# Mutating a minibinder against a TIGR02453 family protein

The target is a TIGR02453 family protein from Flavobacteriales.

Target sequence: MIDSKVFKFLNDIKSNNNREWFNTNKQRYKWSLEQIKNSIVELVELMNSHDKIENYKIFRIYRDVRFSKNKTPYKNNFGISLVREKPKLRGGYYLHIEPSNSFSAVGFWQPEKDDLFRIRKEIELDGKEFSDVISSKLITKKWGNLIGDSLKSSPRGFSKDHGYITLLRRKSFLFKKNYTDQEVVSKDFIDKLNHDFLVTRIFLDYMSNLLTTDLNGISLIK

Starting binder sequence: MSFFDFDKDEINFLAMMLDAMGVGSGSSDDDDDDEEDIERIAKALAEYMGAEYYEDALEWLKKR

The two are predicted to dock like this:
Amino acid sequence: MIDSKVFKFLNDIKSNNNREWFNTNKQRYKWSLEQIKNSIVELVELMNSHDKIENYKIFRIYRDVRFSKNKTPYKNNFGISLVREKPKLRGGYYLHIEPSNSFSAVGFWQPEKDDLFRIRKEIELDGKEFSDVISSKLITKKWGNLIGDSLKSSPRGFSKDHGYITLLRRKSFLFKKNYTDQEVVSKDFIDKLNHDFLVTRIFLDYMSNLLTTDLNGISLIK
Amino acid sequence: MSFFDFDKDEINFLAMMLDAMGVGSGSSDDDDDDEEDIERIAKALAEYMGAEYYEDALEWLKKR
């Protein structure tokens, strides 16, 4: 459960986004951060029954506005990443807590060139298996379809006429799920998150194996 | 703590979230990022992580 006073604080930041107000209300920030930490510790404990989460990070509330047109010095959100045990477990989990805009995300945003090539070779050789994993009813019922950016045409070295050309054009491989404010403050929210992340394990495990082996299935990890 | 001490999958999620909030990255003609997109994402990462990470984020994005 994320305490509703965390949302009250984030709304008040949005309405009073200046250093004077924040300094006066700094104890509310410290309290809110502690509530987030307690909830994330609970989530990690639940998730470690089925995954290996080696660390988490709660991103800072402060913004660096030097390059931004928006000069507000603070975020009105808490961003959280859960880090899977490296080097064997790839991909990760992101949770975003923001009034009217809370969501979680799982997967791989714009993998590096070598990783993207390895993914595309797998799709070229066995696109059906890749498609079956991302289209499993467990995932699609809770998360919907895979999202992310794509090329307009075939990647270099891959046929435009390939049966899985739509997958081959992908540059990112993500699932995203939105949550209402009511869901976030509910007593069962942390249990809901754990279950939502659990159903993505078939995808994350498939990708982890793919990204840690060569095309012959031999481990790249030494 | 250096930018390169962050997990690359974690940084990718943050970059995706920042890109979606401020940039409509739909489709492109090839896999190479252009210089303006790289700089925009590095600035967004520095905004959320701290200005001390800007040059490292820029270098990381260029090497991808």

Every structure and change in binding described here comes from a computational model, not from measurement.

1. Does the binder with A to F at position 46 bind the target more tightly than the starting design? No, predicted binding is weaker. A46, in the binder's second helix, only grazes target D64, and with phenylalanine there the model cannot place the binder reliably. The ring may be too bulky, but no dependable contacts confirm that.

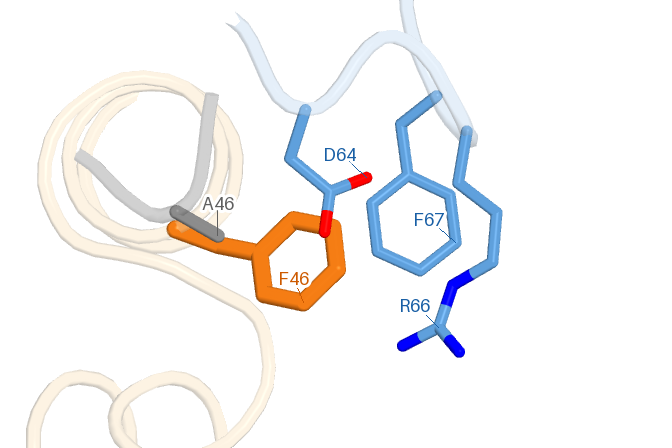
A to F at position 46, with the old side chain gray, the new one orange, and target D64, R66 and F67 blue. Dashes in these pictures mark polar contacts in a single prediction; the discussion ignores those that don't recur across predictions.

2. How does D to E at position 7, together with Y to R at position 54, stack up against the running best? Behind it, by prediction. The binder's loop residue D7 lies against target V83 and forms a salt bridge with K86, while its Y54, in the third helix, rests on target F67. The variant yields no trustworthy pose, and the blame cannot be divided between the mutations.

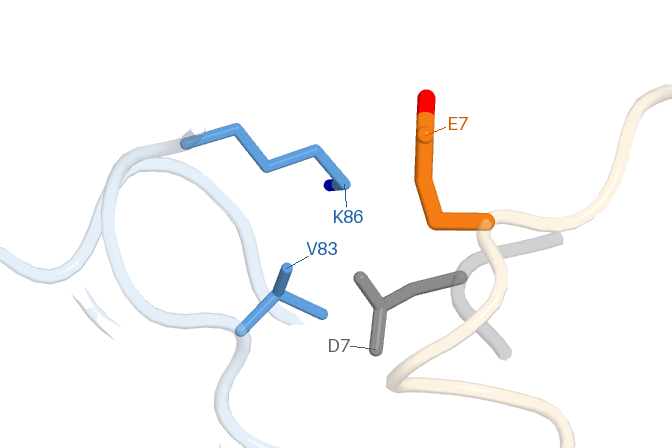
D to E at position 7, beside target V83 and K86.

3. Should A to I at position 20 be avoided? No, it boosts predicted binding and enters the running best. In the binder's first helix, A20 has no lasting contact, whereas isoleucine reaches target F103 and K176. A larger hydrophobic group plausibly suits that ring and the lysine's carbon chain. The pose also shifts, costing the salt bridges from binder D7 to target K86 and binder D9 to target R90.

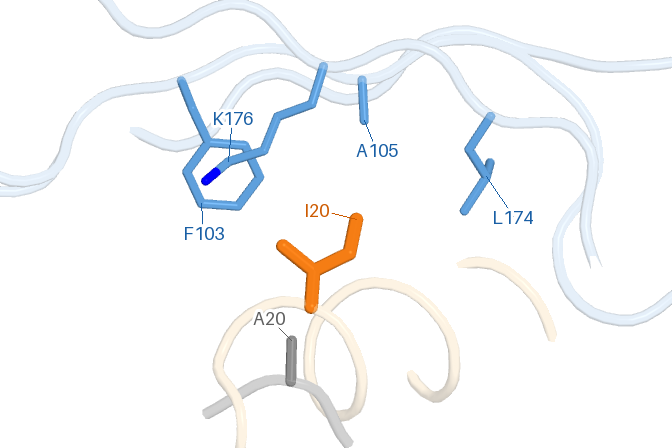
A to I at position 20, near target F103, A105, L174 and K176.

4. Is F to V at position 13 deleterious to binding? No, it is predicted to be highly advantageous, and it is carried forward. Valine keeps this first-helix position against target S81, G92 and Y94, giving up Y93, and binder D7 regains its salt bridge with target K86. A smaller side chain probably lets the helix sit more comfortably on the target's strands.

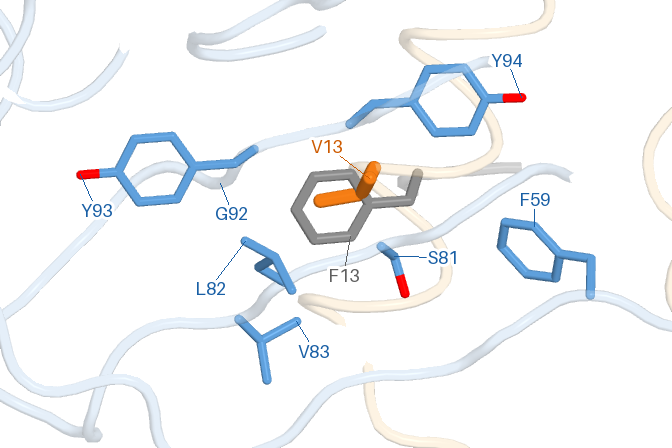
F to V at position 13, facing target S81, G92, Y93 and Y94.

5. Up, down or flat: where does binding go after M to S at position 16? Sharply down, in the model. From the binder's first helix, M16 spreads over target A105, V106, G107 and L174, while serine touches only W109 and L174. A short polar group seems unable to cover the largely nonpolar patch that flexible methionine fills.

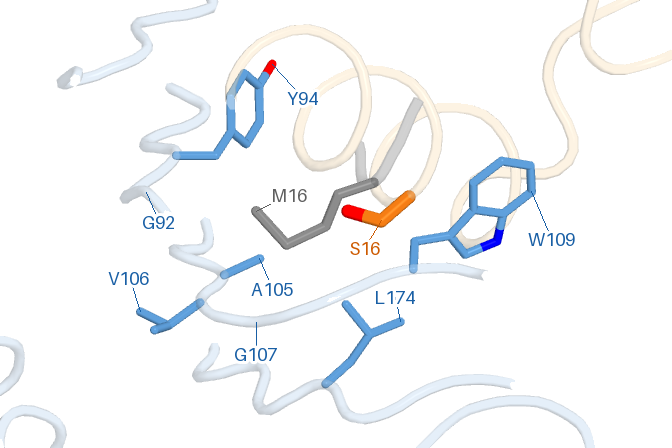
M to S at position 16, among target A105, V106, G107, W109 and L174.

6. Does N to Q at position 12 give tighter binding than the running best? No, predicted binding is essentially unchanged, so asparagine stays. Binder N12, in the first helix, just brushes target W109, and the longer glutamine hydrogen bonds to that residue's backbone. The new bond may merely replace one to water, or be offset by packing lost elsewhere.

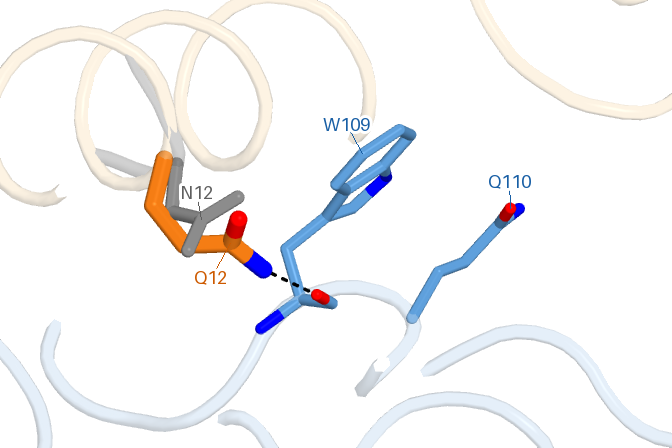
N to Q at position 12, next to target W109 and Q110.

7. Where does S to E at position 27, combined with R to W at position 64, stand against the running best? Far behind in predicted binding. Binder S27 hydrogen bonds to the backbone of target S150 and touches K152; binder R64 lies on target W109 and bonds to the backbone of Q110. With both loop residues replaced, no reliable pose emerges, and either mutation could be responsible.

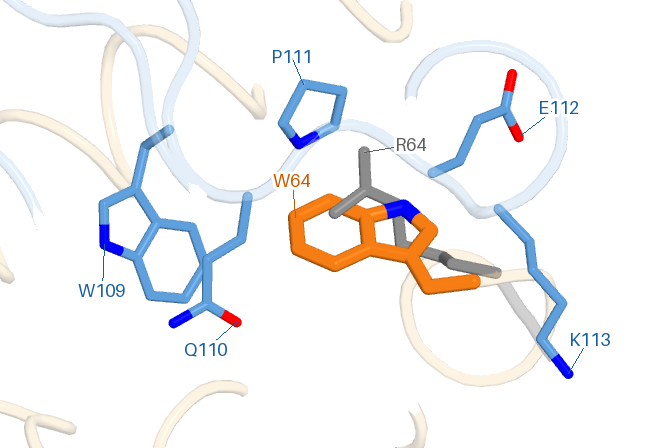
R to W at position 64, alongside target W109, Q110 and E112.

8. Is E to A at position 52 one to avoid? Yes, computed binding drops. E52, in the binder's third helix, forms a salt bridge with target R66 while sitting near the like-charged D64. Alanine has no persistent contact, so it removes both attraction and repulsion. The result suggests that the attraction matters more.

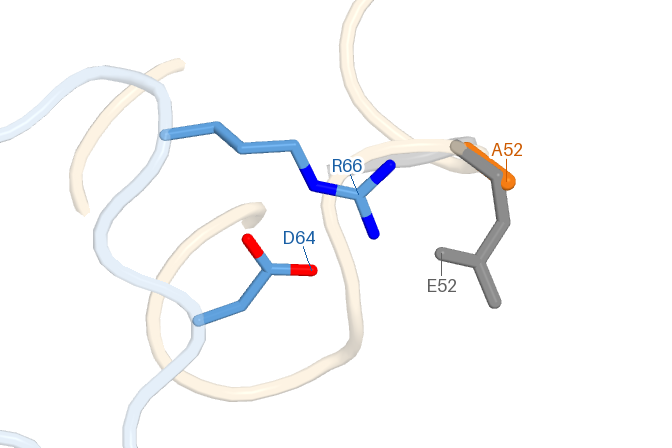
E to A at position 52, near target D64 and R66.

9. Does D to Y at position 9 harm binding? Yes, the predicted harm is large. Both side chains, early in the binder's first helix, lie against target V83 and K86, but only aspartate pairs with the lysine's positive charge. Losing that salt bridge is the likely cost, and an aromatic ring apparently cannot repay it.

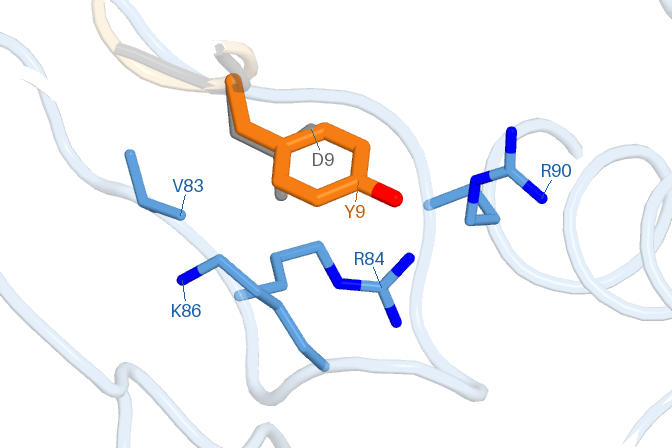
D to Y at position 9, with target V83, K86 and R90.

10. Is binding up, down or flat after V to N at position 13? Flat, by prediction, and valine remains. Asparagine still touches target G92 but trades packing on S81 and Y94 for hydrogen bonds to S81 and the backbones of L82 and Y93. Read with round 4, this suggests that compactness matters more here than hydrophobicity, provided a polar group finds partners.

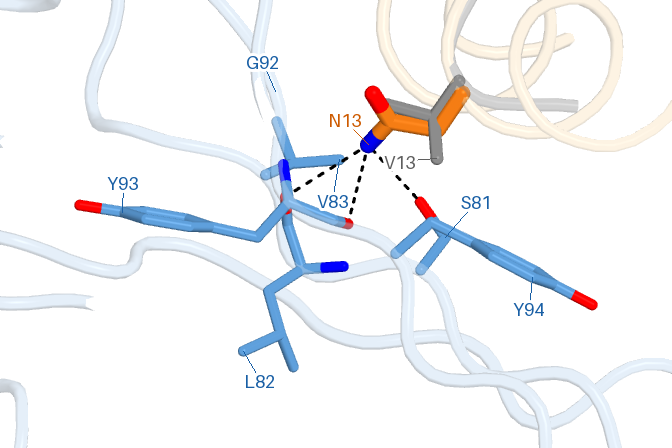
V to N at position 13, facing target S81, L82, G92 and Y93.

11. Does E to R at position 47 make the binder hold the target more tightly? No, modelled binding is much weaker. E47, in the binder's second helix, makes a salt bridge with target R63 and a hydrogen bond to S68. Arginine preserves the backbone bond to target D64 and gains contact with F67, but puts a positive charge beside R63. Turning attraction into repulsion probably outweighs the gain.

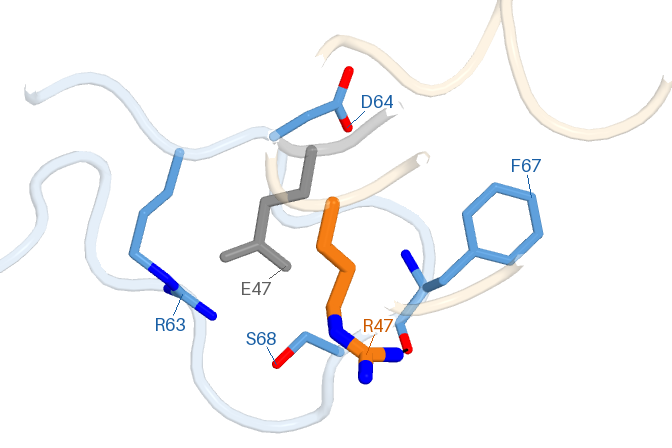
E to R at position 47, beside target R63, D64, F67 and S68.

12. How does D to L at position 7 compare with the running best? It falls far behind in computed binding. Although binder D7 sits near the negative target E54, it forms a salt bridge with K86, and leucine finds no stable partner. This charged patch seems a poor home for a hydrophobic side chain, though contacts lost elsewhere may contribute.

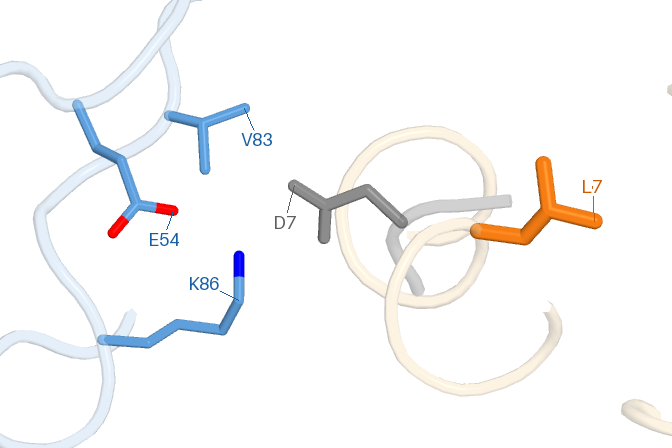
D to L at position 7, near target E54, V83 and K86.

13. Should a designer steer clear of D to E at position 29? Yes, predicted binding falls. In the binder's acidic loop, the backbone of D29 hydrogen bonds to target S153, whereas glutamate makes no sustained contact. Binder S27 also leaves target K152. Since the charge is the same, the extra length may be changing how the loop lies.

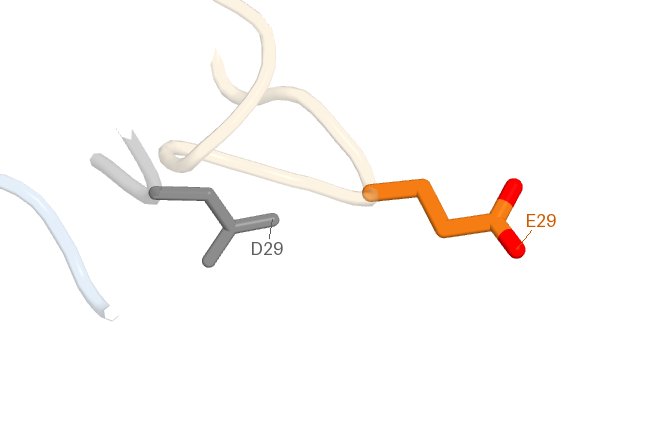
D to E at position 29, with the old binder laid onto the new pose and no target residue close enough to draw.

14. Is V to F at position 13, paired with G to P at position 26, deleterious? Yes, strongly so in the prediction. Phenylalanine again reaches target Y93, while binder M16 loses target V106. In the loop, glycine skims target D149 and S150, and proline only D149. Renewed crowding at position 13 would fit round 4, but this pair cannot separate the causes.

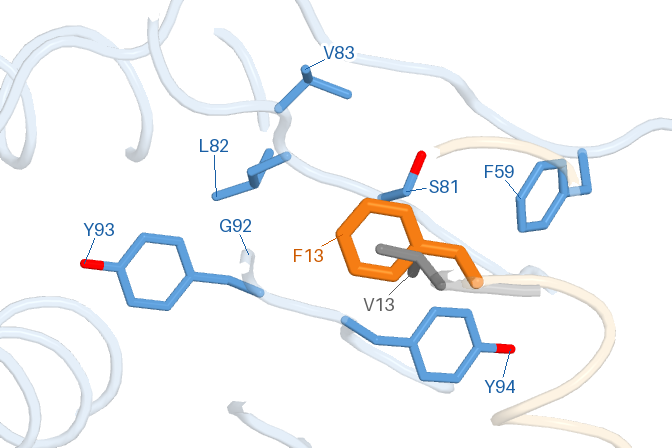
V to F at position 13, against target S81, G92, Y93 and Y94.

15. Up, down or flat: what follows I to Y at position 41 with M to L at position 49? Predicted binding goes up, and both second-helix mutations join the running best. Tyrosine keeps isoleucine's packing against target W109 and adds a hydrogen bond to it. Leucine lightly meets target R60, where methionine had no regular partner, and binder D32 gains a salt bridge with target R156. The tyrosine is a tempting explanation, but neither mutation is tested alone.

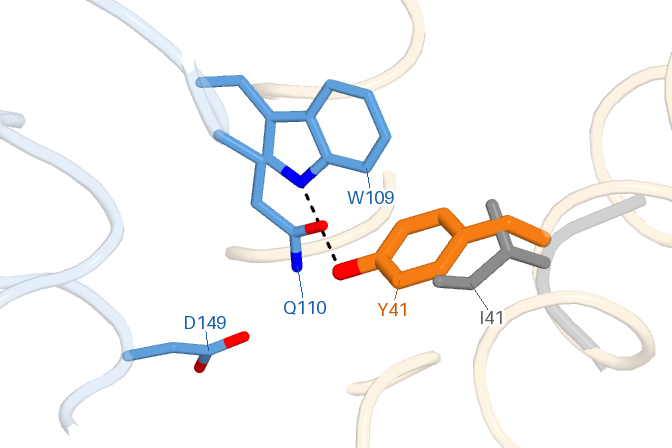
I to Y at position 41, with target W109, Q110 and D149.

16. Does G to P at position 26, on its own, tighten binding? No, it is predicted to be far weaker. Proline settles on target W109 instead of hovering by D149 and S150, while binder S27 loses target K152 and binder D30 loses its salt bridge with target R156. Proline's rigid backbone probably redirects the loop.

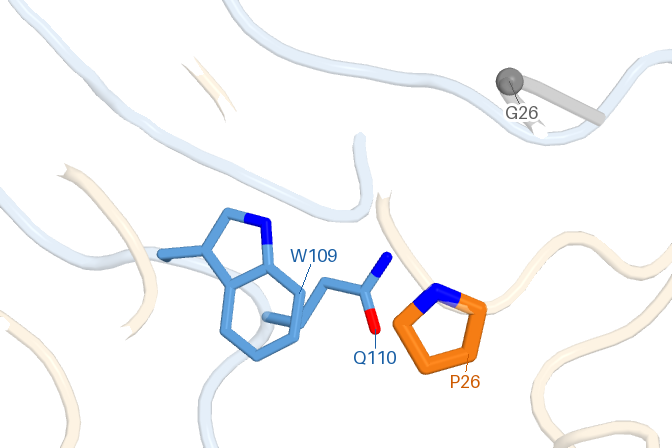
G to P at position 26, near target W109 and Q110, with the old binder laid onto the new pose.

17. How does M to G at position 17, plus G to S at position 26, measure up to the running best? Roughly level in the model, and neither is kept. Binder M17, in the first helix, rests on target Y94, which glycine scarcely reaches, and serine 26 has no steady partner. New contacts from binder M16 to target Y93 and binder M21 to target H96 may compensate.

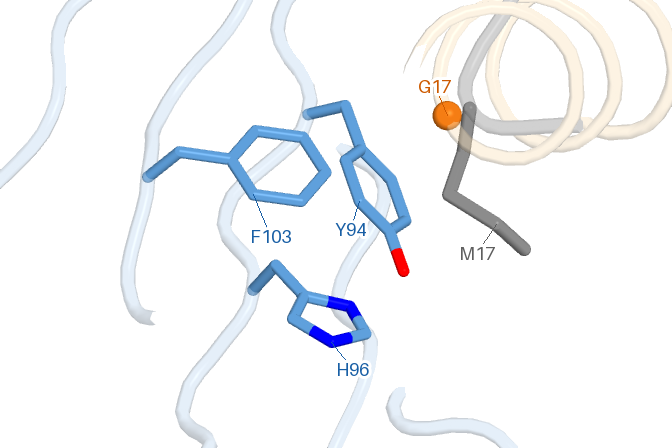
M to G at position 17, beside target Y94, H96 and F103.

18. Should V to F at position 13 with M to R at position 17 be avoided? Yes, predicted binding drops steeply. Phenylalanine gains target Y93 but loses Y94, while arginine lies on Y94 as methionine did. Binder M16 again loses target V106. Bulk at position 13 is a plausible cause, though the added charge may share the blame.

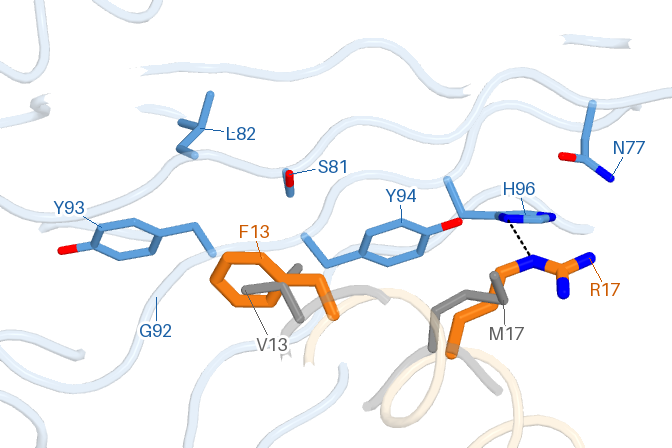
V to F at position 13 and M to R at position 17, among target S81, G92, Y93, Y94 and H96.

The best design overall comes from round 15 and carries F to V at position 13, A to I at position 20, I to Y at position 41 and M to L at position 49. Its predicted binding is far better than the starting design's, and its interface is modelled with confidence.

Final binder sequence: MSFFDFDKDEINVLAMMLDIMGVGSGSSDDDDDDEEDIERYAKALAEYLGAEYYEDALEWLKKR

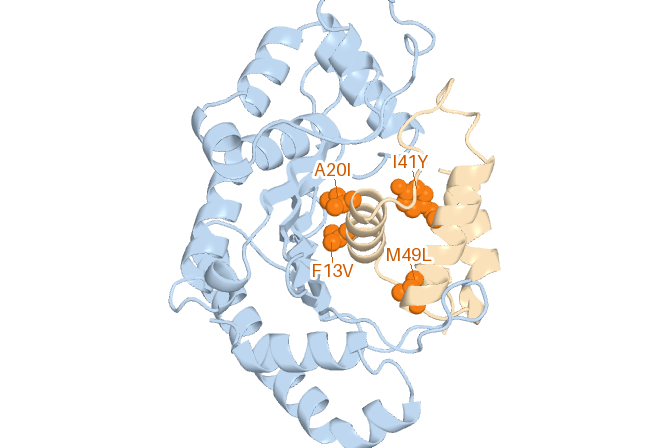
The whole final complex, with the target pale blue, the binder pale orange and side chains that differ from the start as orange spheres.

Against the target's strands, the predictions favor a helix with carefully sized side chains. Binder position 13 does best with a compact residue, valine or asparagine, near target S81 and G92. Position 16 suits a long nonpolar methionine over target A105, V106, G107 and L174, and position 20 an isoleucine reaching target F103 and K176. Tyrosine at binder position 41, against target W109, is favored in combination with leucine at 49.

Around this core, the predictions favor acidic binder residues facing the target's positive charges: D7 and D9 for target K86, E47 for target R63, E52 for target R66, and the acidic loop for target R120, K152 and R156. They argue against removing or reversing the charges at 7, 9, 47 and 52, and against phenylalanine at 13 or 46, serine at 16, proline at 26 and even the modest change to glutamate at 29.